# Side-chain changes in an antibody Fv against a TetR/AcrR family repressor

The starting design is an antibody Fv modelled against mainly helical parts of a Mycobacteriales TetR/AcrR family transcriptional repressor of the lmrAB and yxaGH operons. All structures and binding outcomes here are computed, and none comes from an assay.

Target: MTQGPRQRLVTSAIALMCERGVHATGLRELLEHSGTARRSIYQNFPGGKSELIEYATRVAGRHLSRQIAEFLEAGPASGVEALIDDWISTLLETDYVRGCPINAAAQSGPSEPAIQAAAADVFTAWRNQFVGAFVEYAIPIDTAEMIADVTISTIEGAIVQSRASRSISPLANAKEVLIPMIRGFGQSDANLEVRD

Starting design: VH: QVQLQQPGAELVQPGTSVRLSCKASGYNFTLRPKHWVKQRPGQGLEWIGEIAAAKDKANYNEKFKTKATLTVDKSSSTAYMQLSSLTSEDSAVYYCTRRSLVTNALAYWGQGTLVTVSA VL: DIQMTQSPASLSASVGETVTITCRASGNKRRFLAWYQQKQGKSPQLLVYNANDLEDGVPSRFSGSESGTQYSLKINSLQPEDFGSYYCQHRTKNSYTFGSGTKLELK

Binder residues carry H: (heavy chain) or L: (light chain), and target residues have no prefix. Numbering is sequential along each chain.

The heavy-chain loops cover R66–A74 and N128–E136, while the light chain reaches R66, N128, V131 and I141. Each step modifies the reference, the best design so far.

## Step 1: L:R30M and L:F32V

In CDR-L1, L:R30 grazes E145 and L:F32 rests against N128 and V131. The variant shows greatly reduced predicted binding and is dropped. It has no reliable placement, so the lost charge and lost aromatic surface are both only possible causes.

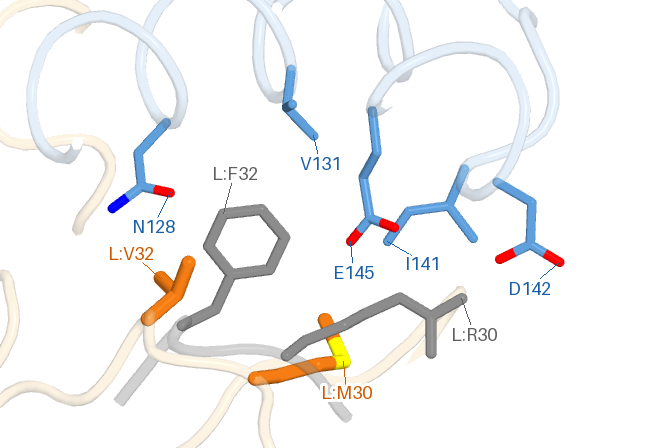
L:F32V and L:R30M near N128, V131 and E145, with old side chains gray, new ones orange and target residues blue. Throughout, dashed lines are the polar contacts of just the one model drawn; some don't hold up in repeat predictions, and the text doesn't count them.

## Step 2: H:L101I, L:R30S and L:D56E

H:L101, in CDR-H3, lies against A69, L72 and E73, L:R30 grazes E145, and L:D56 pairs with R66. This binder is predicted to be far looser than the reference and is discarded. Its position is unresolved. Isoleucine's branching near the backbone might fit poorly, but no change is isolated.

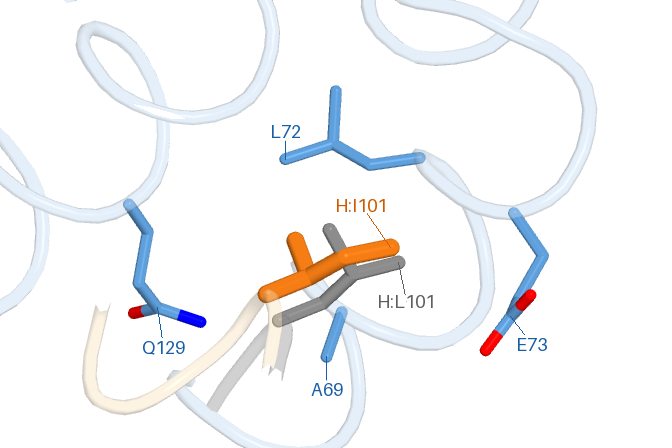
H:L101I near A69, L72, E73 and Q129, with the variant laid onto the reference pose.

## Step 3: H:A52I and L:D53F

H:A52, in CDR-H2, has no lasting contact, and L:D53, in CDR-L2, just reaches A125. The pair is a predicted gain for binding and is kept. H:I52 brushes V135 and E136, while L:F53 lies against D121 and A125. Replacing a carboxylate near acidic D121 with a ring that covers the helix plausibly helps.

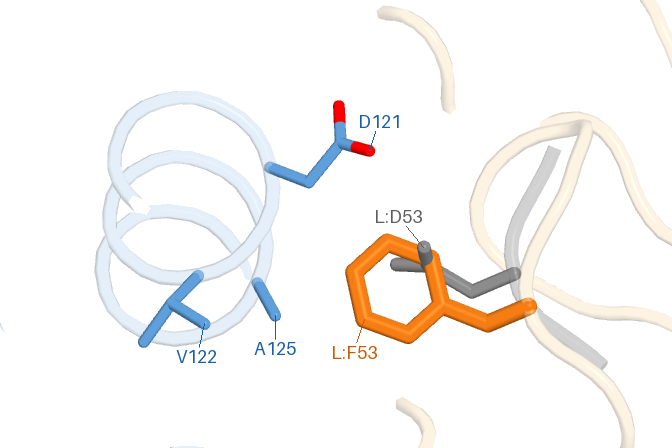
L:D53F beside D121, V122 and A125.

## Step 4: H:A54R, H:V102L and L:N94Y

H:V102 contacts R66 and A69, whereas H:A54 and L:N94 have no steady partners. Bearing these changes, the binder is expected to bind more strongly and becomes the reference. H:R54 lies against Y137 and hydrogen-bonds to its backbone, H:L102 covers S65 and R66, and L:Y94 grazes N191. L:R31 also meets T124. The longer side chains probably widen the interface, though their shares are unknown.

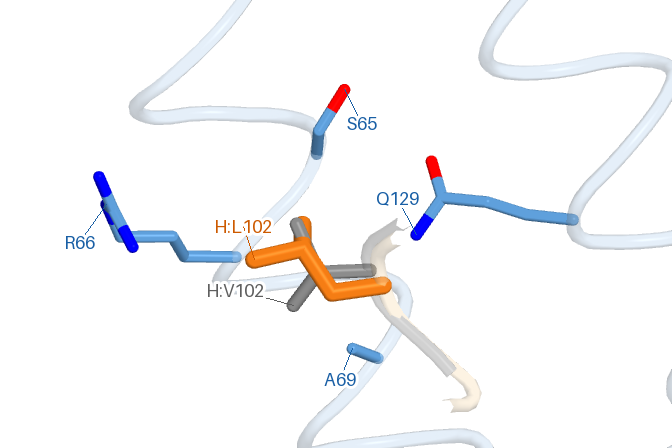
H:V102L beside S65, R66 and A69.

## Step 5: H:K57I and L:R30N

H:K57 now pairs with D189 and touches L192. L:R30 forms salt bridges with D142 and E145 and a backbone hydrogen bond to N128. In the model the variant performs like the reference, which stays. H:I57 leaves the target and L:N30 only brushes N128. These salt bridges appear dispensable, perhaps because water competes for exposed charges.

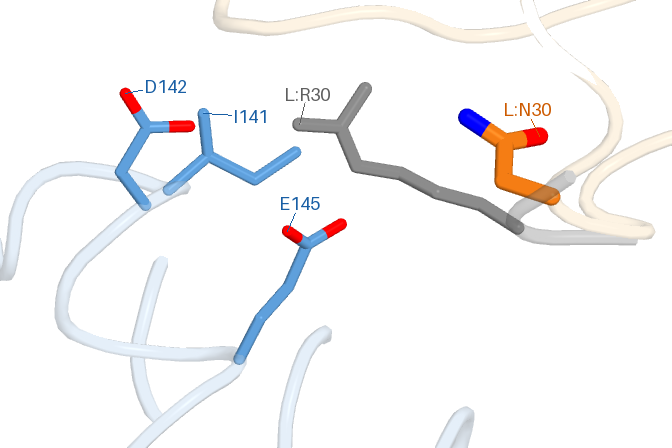
L:R30N near I141, D142 and E145.

## Step 6: L:R31Q and L:F32L

L:R31 touches T124 and bonds to N128 through its backbone, while L:F32 covers N128 and V131. The variant shows essentially unchanged predicted binding and is not adopted. L:Q31 loses contact, but L:L32 still meets N128, suggesting that a ring is unnecessary there. New contacts, H:R98 with E73 and H:L101 with A133, may offset the losses.

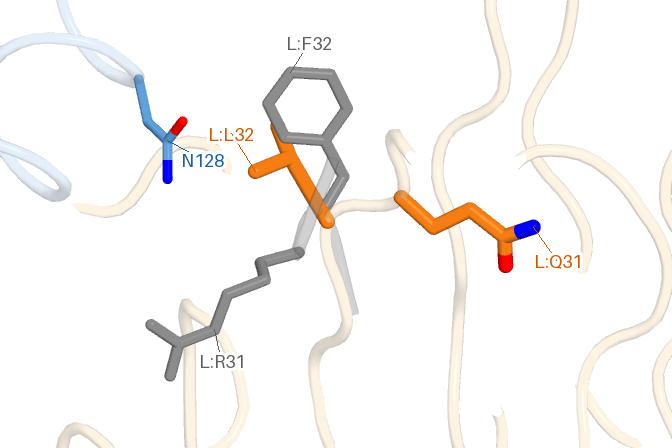
L:R31Q and L:F32L at N128, with the reference laid onto the new pose.

## Step 7: H:L101Q, L:F53W and L:K93R

H:L101 covers A69, L72 and E73, L:F53 covers D121 and A125, and L:K93 touches I141 and pairs with D142. The binder is predicted to be on par with the reference, which is retained. H:Q101 keeps leucine's contacts and hydrogen-bonds to E136, L:W53 covers R62, V122 and A125, and L:R93 adds a salt bridge to D196. Losses at H:R99 and L:R31 may cancel these additions.

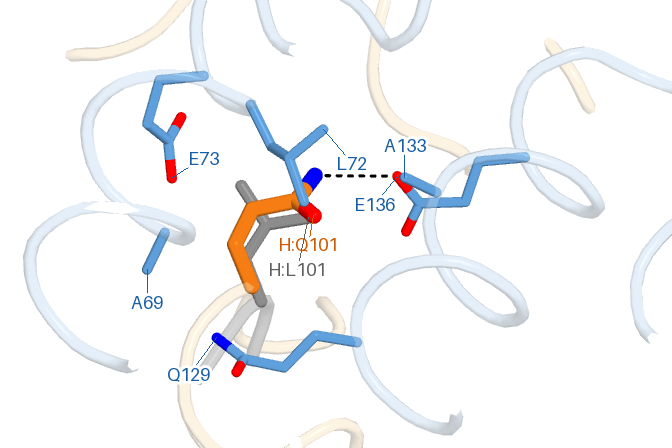
H:L101Q among A69, L72, E73, Q129 and E136.

## Step 8: H:R32Y, H:R99H and L:F53G

H:R32, in CDR-H1, pairs with E73 and E136. H:R99, in CDR-H3, pairs with E136 and bonds to the G132 backbone, and L:F53 covers D121 and A125. The combination is a large predicted loss and is dropped. No dependable complex emerges. Removing both arginines from an acidic patch could be responsible, as could losing the phenyl ring.

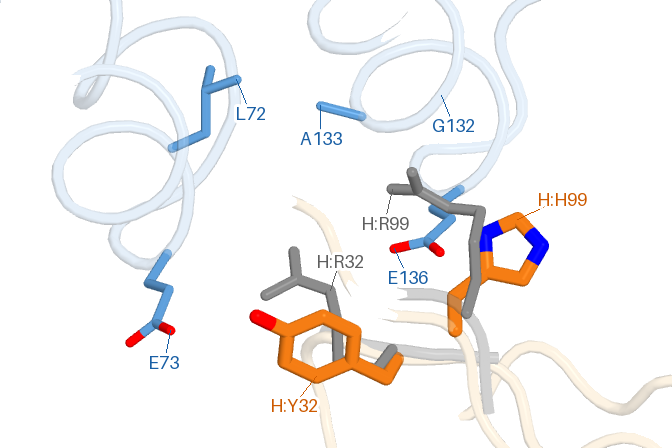
H:R99H and H:R32Y near E73, G132 and E136.

## Step 9: H:R99Y and L:R30G

H:R99 engages G132 and E136, and L:R30 engages N128, D142 and E145. With these changes, the binder is expected to bind far less strongly and is set aside. H:Y99 only skims G132, and L:G30 has no partner. The Fv shifts, costing H:R54 its bond to Y137 and H:L101 its contacts with A69 and E73. A bulky ring may fit badly here, or glycine may loosen CDR-L1.

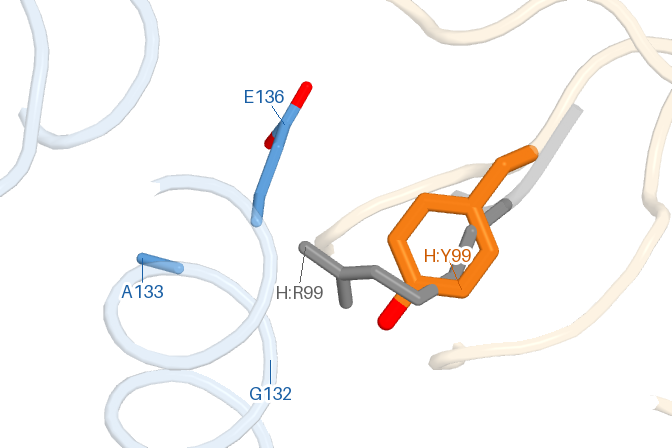
H:R99Y near G132, A133 and E136.

## Step 10: H:K55E and L:F53Y

H:K55, in CDR-H2, lies against A138 and hydrogen-bonds to the backbones of G186 and S188. L:F53 covers D121 and A125. The variant falls far below the reference in predicted binding and is discarded. L:Y53 keeps its packing and adds a bond to the D121 backbone, whereas H:E55 loses lysine's bonds and sits near D189. Charge repulsion and those lost bonds are the likelier causes.

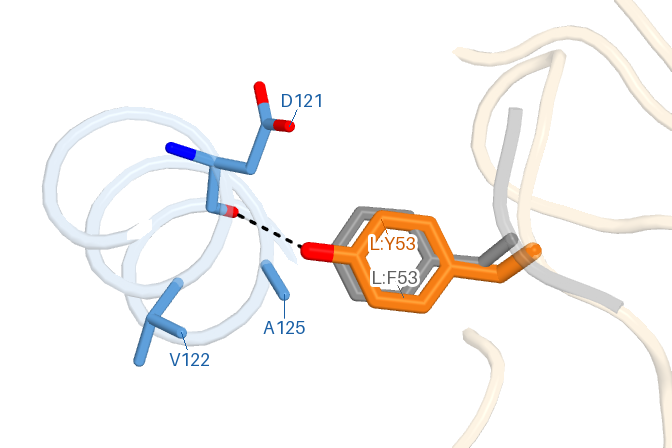
L:F53Y beside D121, V122 and A125.

## Step 11: H:R32P, L:R30T and L:Y94L

H:R32 pairs with E73 and E136, L:R30 pairs with D142 and E145, and L:Y94 grazes N191. The variant shows sharply reduced predicted binding and is not kept. It cannot be placed with any certainty. Since the L:R30 charge seemed dispensable in step 5, suspicion falls on H:P32, which removes salt bridges and constrains the backbone.

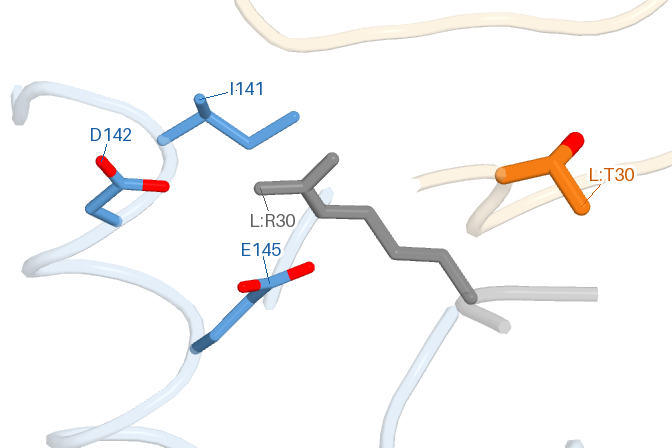
L:R30T near I141, D142 and E145, with the variant laid onto the reference pose.

## Step 12: L:F32Y and L:D56G

L:F32 rests on N128 and V131, and L:D56 pairs with R66. The binder is predicted to be about as tight as the reference, which stands. L:Y32 keeps N128 and hydrogen-bonds to E145, while L:G56 makes no contact. L:R30 loses D142 and approaches the like-charged R127. The new bond may balance these costs, or all may matter little.

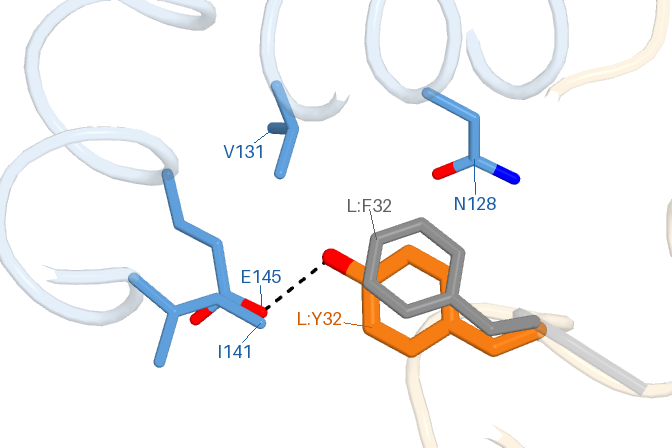
L:F32Y near N128, V131 and E145.

## Step 13: H:P33I and H:K57I

H:P33, in CDR-H1, touches E136, and H:K57 contacts D189 and L192. The pair is a computed gain for binding and is carried forward. H:I33 covers V135 and E136 and forms a backbone hydrogen bond to E136, plausibly through the amide hydrogen that proline lacks. H:R32 and H:I52 also gain packing. H:I57 again lacks contact, which points to H:P33I, although that change is not tested alone.

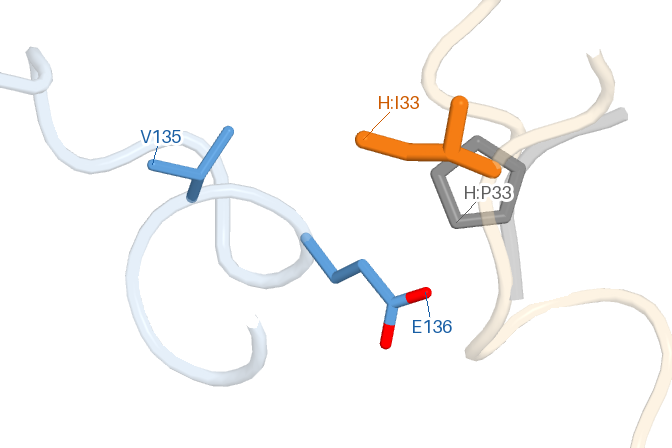
H:P33I beside V135 and E136.

## Step 14: H:R99P, L:R31N and L:F32L

H:R99 still engages G132 and E136, L:R31 now only grazes N128, and L:F32 rests on N128. Bearing these changes, the binder is predicted to bind more strongly and replaces the reference. H:P99 merely brushes E136, and both light-chain positions keep their contacts. H:L101 gains A133, while H:I33 loses V135. The contacts do not explain the improvement, though proline might stiffen CDR-H3 in a suitable shape.

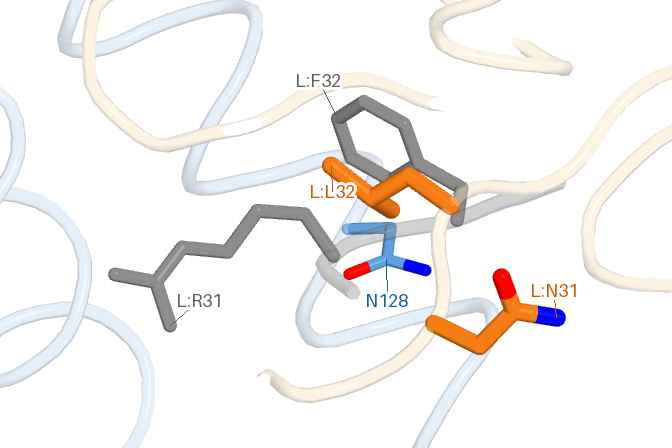
L:R31N and L:F32L at N128, with the earlier binder laid onto the new pose.

## Step 15: H:R32S and H:N104I

H:R32 pairs with E73 and E136 and bonds to the E73 backbone. H:N104, in CDR-H3, hydrogen-bonds to the N128 backbone. The variant greatly underperforms the reference in the model and is dropped. H:S32 hardly reaches E136, and H:I104 touches N128 and Q129 without the bond. H:L31 loses A74, and H:I33 loses its bond to E136. Added packing apparently cannot replace these polar contacts.

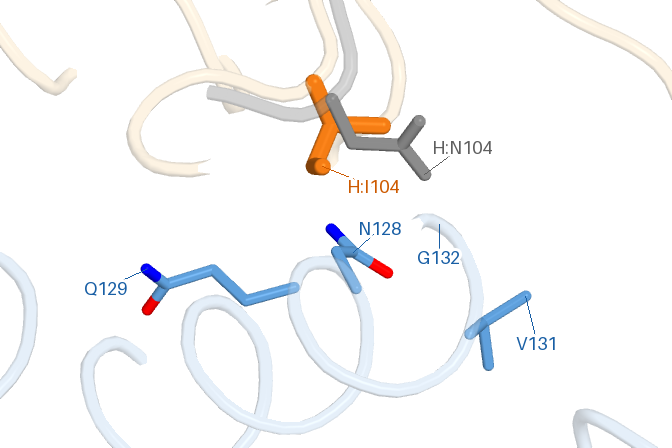
H:N104I near N128, Q129 and G132.

## The resulting design

The best design, from step 14, is predicted to bind far better than the start, with a well-defined modelled interface. It carries H:P33I, H:A52I, H:A54R, H:K57I, H:R99P, H:V102L, L:R31N, L:F32L, L:D53F and L:N94Y.

Final design: VH: QVQLQQPGAELVQPGTSVRLSCKASGYNFTLRIKHWVKQRPGQGLEWIGEIIARKDIANYNEKFKTKATLTVDKSSSTAYMQLSSLTSEDSAVYYCTRPSLLTNALAYWGQGTLVTVSA VL: DIQMTQSPASLSASVGETVTITCRASGNKRNLLAWYQQKQGKSPQLLVYNANFLEDGVPSRFSGSESGTQYSLKINSLQPEDFGSYYCQHRTKYSYTFGSGTKLELK

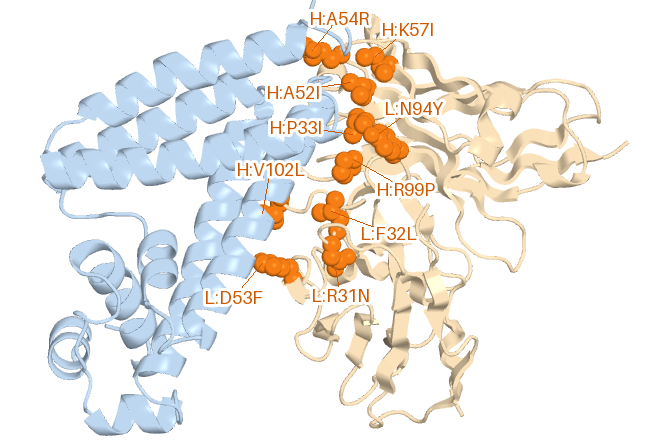
The final complex, with the target pale blue, the binder pale orange and side chains that differ from the start as orange spheres.

## What the target wants from a binder

The predictions favor arginine at H:32, between E73 and E136, and a backbone hydrogen-bond donor at H:33. They favor side-chain donors at H:54, H:55 and H:104 for the target backbone at Y137, G186 and N128. Nonpolar packing suits H:52 near A138, H:101 and H:102 along S65–E73, and L:32 at N128, with an aromatic ring at L:53 over A125. L:N50 with N128 and L:K93 with D142 complete the light-chain side.

The salt bridges from H:57, H:99, L:30 and L:56 appear optional. The predictions disfavor replacing H:R32, placing an acid at H:55 near D189, putting tyrosine or histidine at H:99, and making H:104 nonpolar. Each of these was tested alongside other changes, so the individual assignments remain inferences.